Q: The target is Drosophila melanogaster nuclear RNA export factor 2, as a Panoramix fusion: SQAEEDSLDVKDHKLLLFQEVTGLISTWVTSIVEEADWDFERALKLFIQKNADHEIPDLAFAKLGSHMNTVNLSKADKRSLAVARAELVLEQIQQKAN

The starting nanobody, numbered sequentially along the chain, is: QVQLVESGGGLVQPGGSLRLSCAASGFSIRRNDMSWVRQAPGEGFEWVSSIYRSGETKDGDSAKGRFTTSRDDAKNTLYLQMSNLQPEDTGVYYCATSEKIGGVDVLFSWGQGTQVTVSS

A: All structures and binding effects here are computed predictions, not measurements.

Q: Is the I101Q+G102D+F108I mutant predicted to gain or lose affinity for the target?

A: It gains a great deal of predicted affinity and becomes the reference. The starting nanobody has no reliable pose, but its CDR3 loop now settles onto the target. Q101 rests on target K14, L17 and F40. D102 forms a salt bridge with target K14 and both packs on F40 and hydrogen-bonds to its backbone. I108 only grazes target L17, E20, H67 and R85. The credit cannot yet be divided.

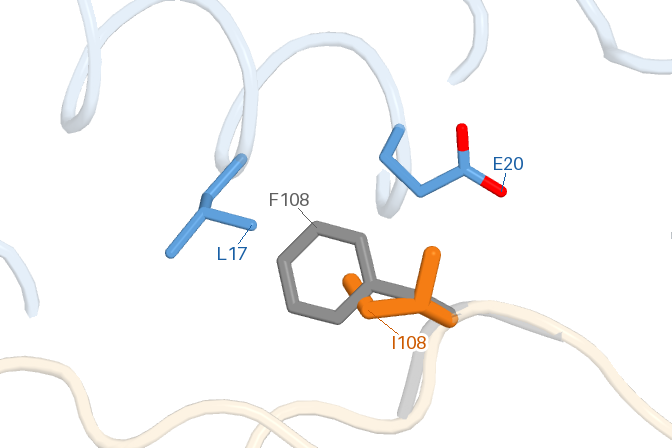
F108I near target L17 and E20, with the old binder laid onto the new pose (old side chain gray, new orange, target residues blue). These views use one predicted model apiece and draw its polar contacts as dashes; the description keeps to bonds found in a majority of the models.

Q: Does E99T+S109Q affect how the nanobody binds?

A: It seems to: predicted binding improves, and both changes enter the reference. Position 99 trades a hydrogen bond to target H13 for packing on L17, which plausibly suits threonine's methyl group. The longer Q109 lies against target H67, which serine only brushed. Binder V104 also reaches target K96, though Q101 and D102 lose K14, and D102 loses its hydrogen bond to F40.

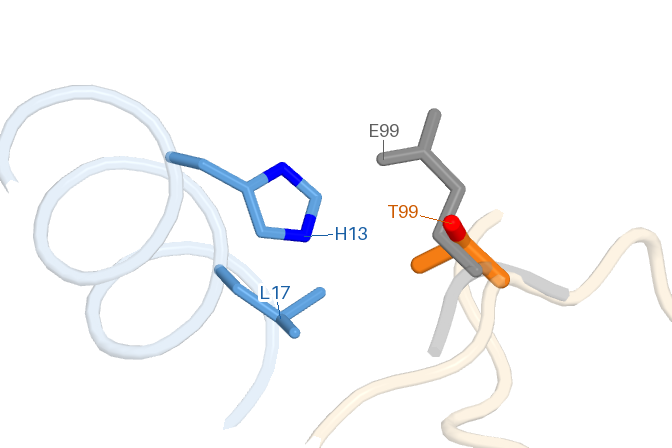
E99T beside target H13 and L17.

Q: Does I108F represent an improvement?

A: No, a large predicted regression. I108 packs against target E20, and restoring phenylalanine leaves no dependable pose. A rigid ring may fit poorly here, which suggests that its removal contributed to the first gain.

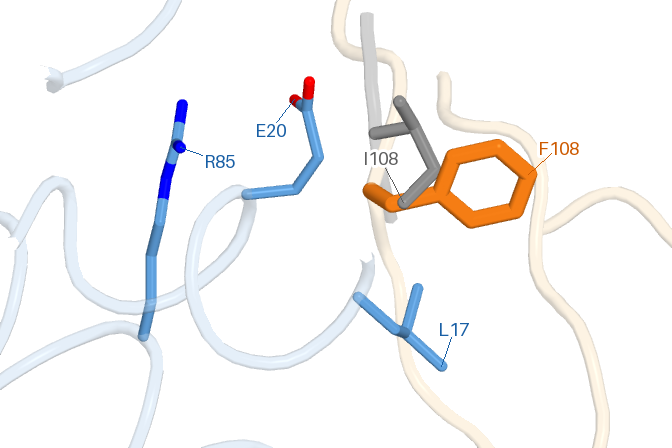
I108F with target L17, E20 and R85.

Q: Does V104Y gain or lose affinity?

A: It loses predicted affinity heavily. Tyrosine touches the same target residues as valine, Q92, I93 and K96, so the contacts alone do not explain the loss. This helical surface may prefer a compact side chain.

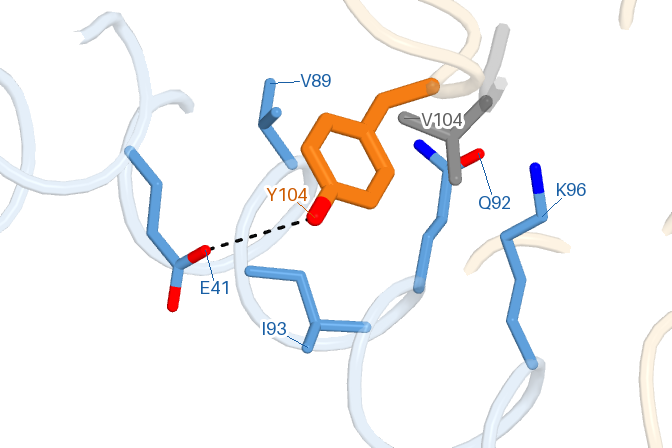
V104Y among target V89, Q92, I93 and K96.

Q: Does D105H+I108T+Q109H affect binding?

A: It seems to: modelled binding weakens sharply, and the pose becomes uncertain. In the reference, the D105 backbone hydrogen-bonds to target Q92, while I108 and Q109 rest on target E20 and H67. Any of the three changes could be responsible.

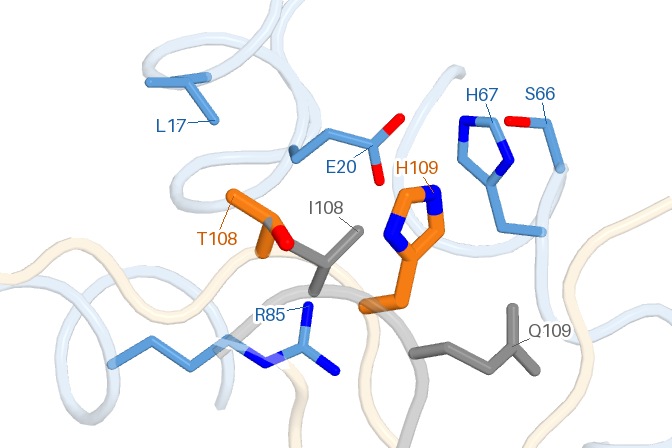
I108T and Q109H near target L17, E20, H67 and R85.

Q: Is T99I an improvement?

A: No, it is a predicted regression. Threonine packs on target L17, whereas isoleucine merely skims H13, and binder V104 loses target K96. Extra hydrophobic bulk apparently brings no better fit in this loop.

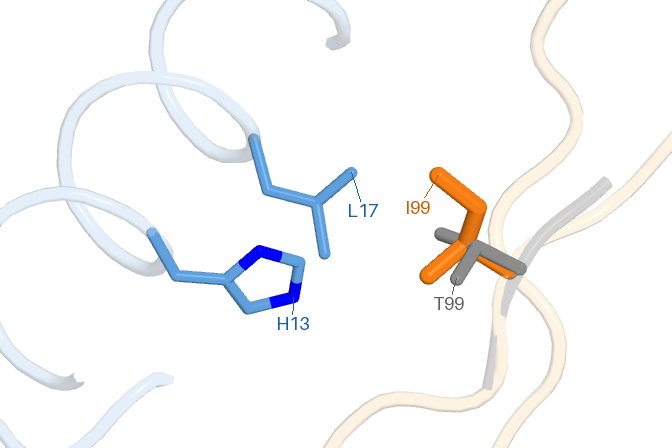
T99I beside target H13 and L17.

Q: Does L107P gain or lose affinity?

A: It gains predicted affinity and joins the reference. The leucine backbone hydrogen-bonds to target R85, while proline packs on target L88. Binder D102 gains contact with target I93, and D105 gives up its backbone bond to Q92. Proline restricts the backbone, so it may hold the loop in a shape that suits this helix.

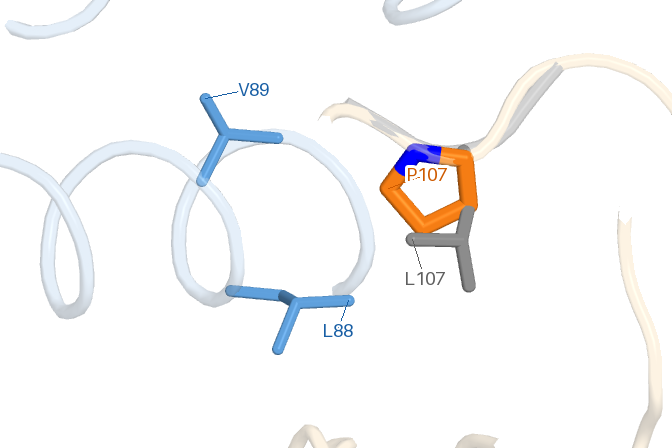
L107P next to target L88 and V89.

Q: Does R31W+D102G+I108F affect binding?

A: It seems to: predicted binding is much weaker. Position 31, in CDR1, has no lasting target contact either way. G102 loses the packing on target I93 and only grazes K96. F108 still lies on target L17 and E20 but lacks the backbone hydrogen bond that I108 now makes to R85. Binder Q101 also loses a hydrogen bond to target H13. I108F is costly alone, so it is a likely contributor.

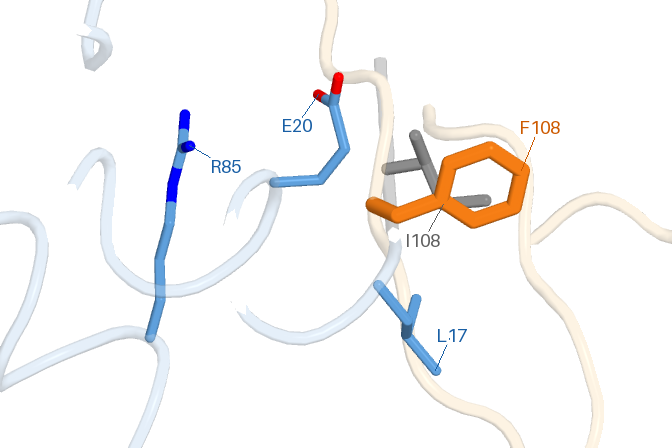
I108F with target L17, E20 and R85.

Q: Does D102V represent an improvement?

A: No, a large computed regression. Valine keeps the contact with target I93 and adds F40, but neighbouring binder Q101 loses its hydrogen bond to target H13. Aspartate may support a loop shape that matters more than added hydrophobic contact.

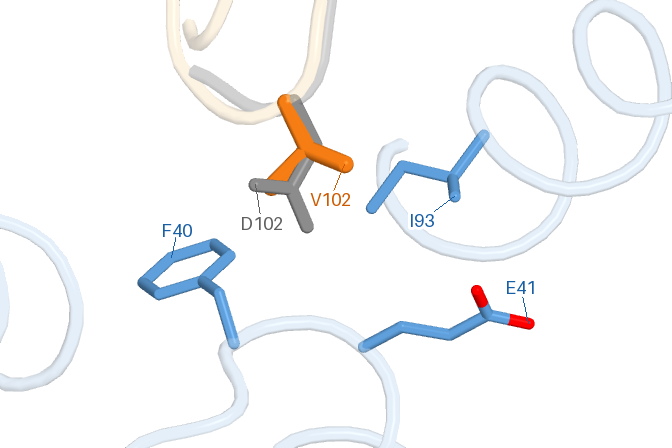
D102V near target F40, E41 and I93.

Q: Does Q101G+G103E+V104Y gain or lose affinity?

A: It loses much of its predicted affinity and has no trustworthy pose. Glycine removes the side chain that bonds to target H13 and packs on L17 and F40. Glutamate replaces a flexible glycine that just reaches target K96. V104Y, which alters the contact with target Q92, I93 and K96, is damaging even alone, so the other two cannot be judged.

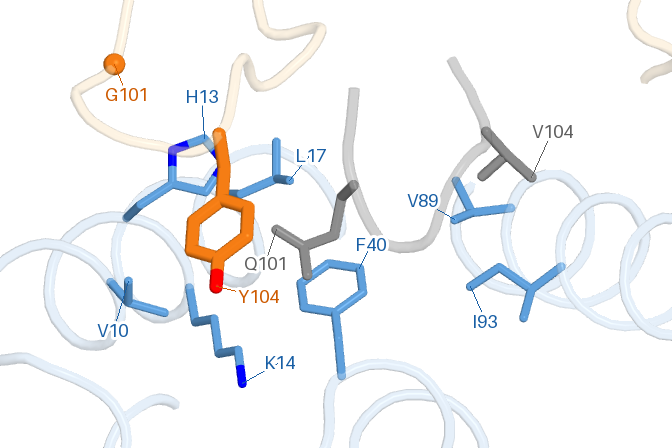
V104Y and Q101G, laid onto the reference pose, with target H13, L17, F40 and I93.

Q: Does G103N+I108R affect binding?

A: It doesn't appear to in the predictions, so the reference stays. N103 grazes target K96 just as glycine does. R108 keeps the packing on target L17 and forms a salt bridge with E20, but the backbone bond to R85 goes. Binder Q101 also loses its bond to target H13, and D102 comes near the like-charged target D39. Gains and losses may cancel, and position 108 evidently can hold a long, flexible side chain.

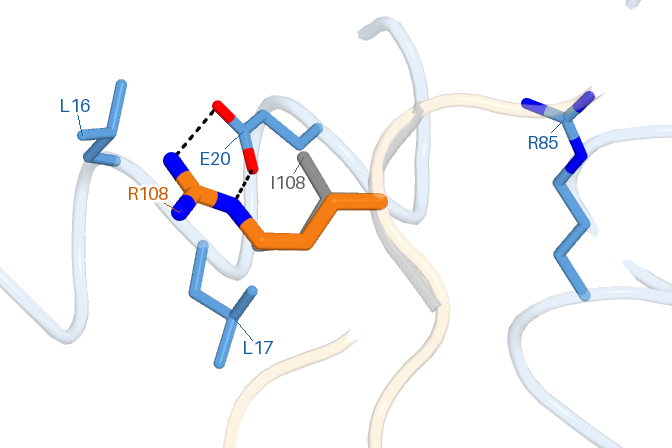
I108R with target L17, E20 and R85.

Q: Is V104F an improvement?

A: No, a large predicted regression. Phenylalanine keeps target Q92 and I93 but exchanges K96 for V89. Binder D102 loses target I93, and binder E46 approaches the like-charged target E91. Renewed contacts from Q101 to target K14 and from the D105 backbone to target Q92 do not compensate. Since tyrosine also fares badly, ring bulk is the likely problem.

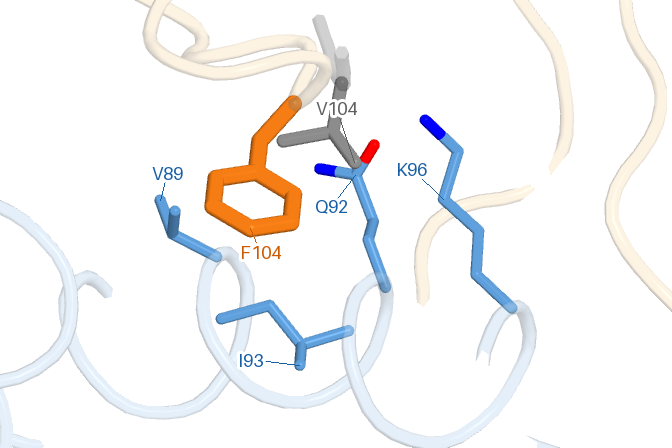
V104F among target V89, Q92, I93 and K96.

Q: Does Q101S+D102N+V106F gain or lose affinity?

A: It loses predicted affinity steeply, and no reliable pose remains. Serine shortens the side chain that reaches target H13, L17 and F40. Asparagine removes the charge beside target I93, and phenylalanine puts a ring where valine nestles against target L17 and V89. Their separate costs are unknown.

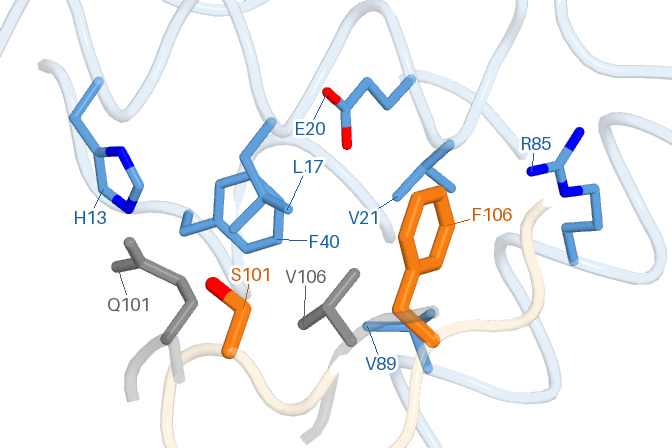
V106F and Q101S near target H13, L17, F40 and V89.

Q: Does G103W+V104H+P107V affect binding?

A: It seems to: computed binding weakens greatly, with no settled pose. Rings replace the glycine near target K96 and the valine on Q92, I93 and K96, while the proline on target L88 disappears. Crowding or a changed loop shape could each explain it.

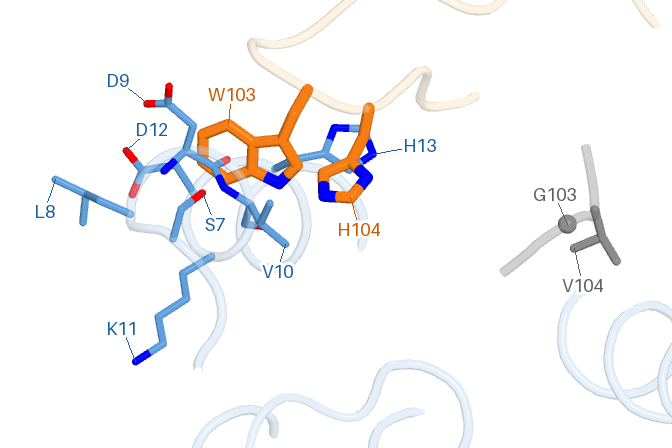
V104H and G103W, laid onto the reference pose, with target residues S7 through H13.

Q: Does T99I+I108V+Q109R represent an improvement?

A: No; predicted binding is neither better nor worse, and the reference stays. I99 keeps target L17 this time, and R109 keeps H67. The smaller V108 holds target E20 but loses L17 and the backbone bond to R85, while binder W110 gains target M68. The earlier cost of T99I may depend on its surroundings or be offset here.

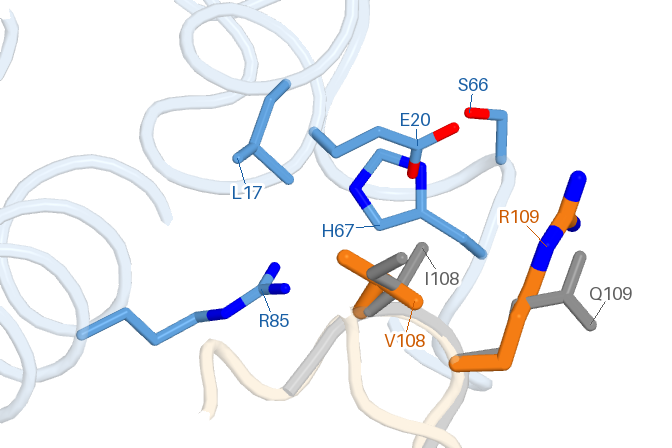
I108V and Q109R near target L17, E20, H67 and R85.

Q: Does K100I+D102R+V106R gain or lose affinity?

A: It loses a great deal of predicted affinity, and its placement is uncertain. K100 only brushes target H13, but D102 rests on target I93, and V106 on L17 and V89. Long, charged arginines probably suit those hydrophobic spots poorly, though no single change can be blamed.

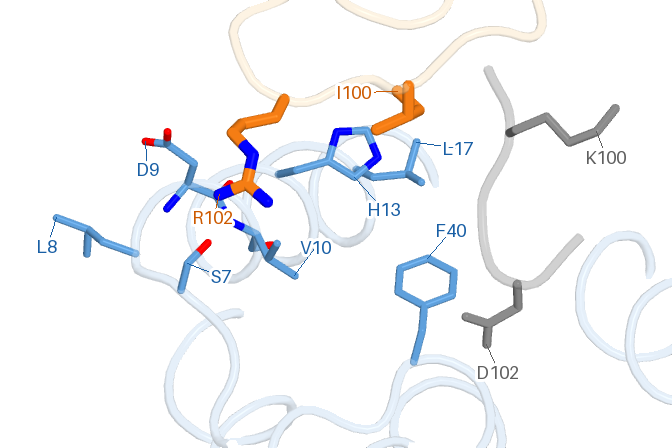
D102R and K100I, laid onto the reference pose, with target H13, L17 and F40.

Q: Does T99E+P107L affect binding?

A: It seems to: predicted binding weakens greatly when these two starting residues return. E99 still touches target L17, and L107 exchanges packing on target L88 for its old backbone bond to R85. Binder Q101 loses its bond to target H13, D102 loses I93, and V104 loses K96. Added contacts from binder D61 to target Q95 and from Q101 to K14 do not make up for this. Threonine and proline probably help position the whole loop.

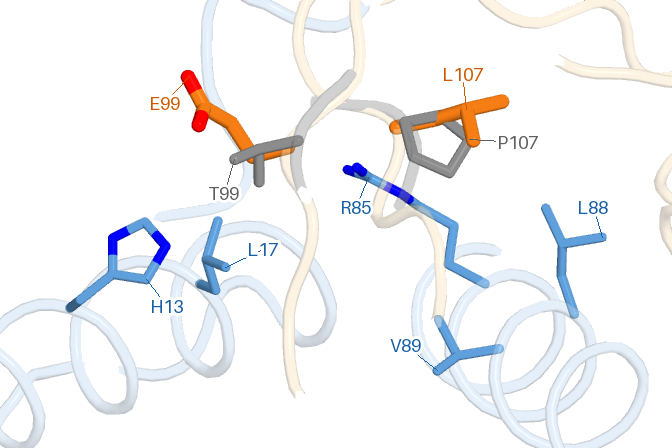
P107L and T99E with target H13, L17, R85 and L88.

Q: Which design is best overall?

A: The reference carrying E99T+I101Q+G102D+L107P+F108I+S109Q has a confidently modelled interface and is predicted to bind far better than the start: QVQLVESGGGLVQPGGSLRLSCAASGFSIRRNDMSWVRQAPGEGFEWVSSIYRSGETKDGDSAKGRFTTSRDDAKNTLYLQMSNLQPEDTGVYYCATSTKQDGVDVPIQWGQGTQVTVSS

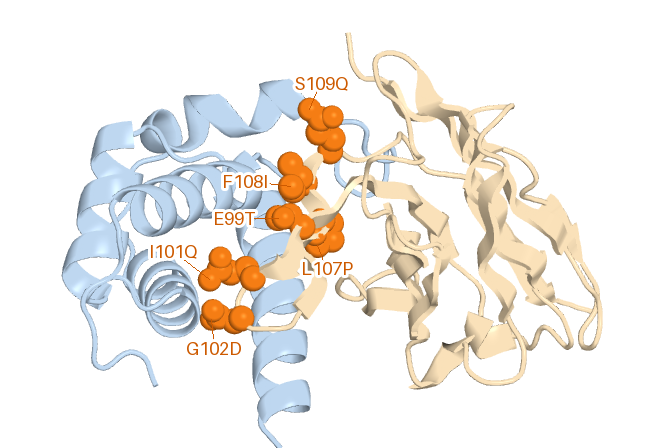
The whole final complex, with the target pale blue, the binder pale orange and side chains that differ from the start as orange spheres.

Q: What does this target want from a binder?

A: The predictions favor a CDR3 of mostly compact residues spread across the target's helices. Around target L17, that means a small T99, a Q101 able to hydrogen-bond to H13 while packing on F40, and a V106 that also reaches V89. Aspartate at 102 and valine at 104 cover target I93, and proline at 107 sits on L88. Position 108 suits isoleucine, with its backbone bonded to target R85, although valine and arginine are tolerated in combinations. Glutamine at 109 rests on target H67, as can arginine.

The binder's framework completes the modelled interface, though none of its positions is varied. V37, F45 and W110 gather around target L88, W110 also makes a backbone bond to target N69, and W47 lies on target Q92.

The clearest things to avoid are aromatic rings at 104, phenylalanine at 108 and valine at 102. Extra hydrophobic contact or a new salt bridge does not by itself bring a predicted gain, and the favored designs appear to be those whose loop keeps its contacts together.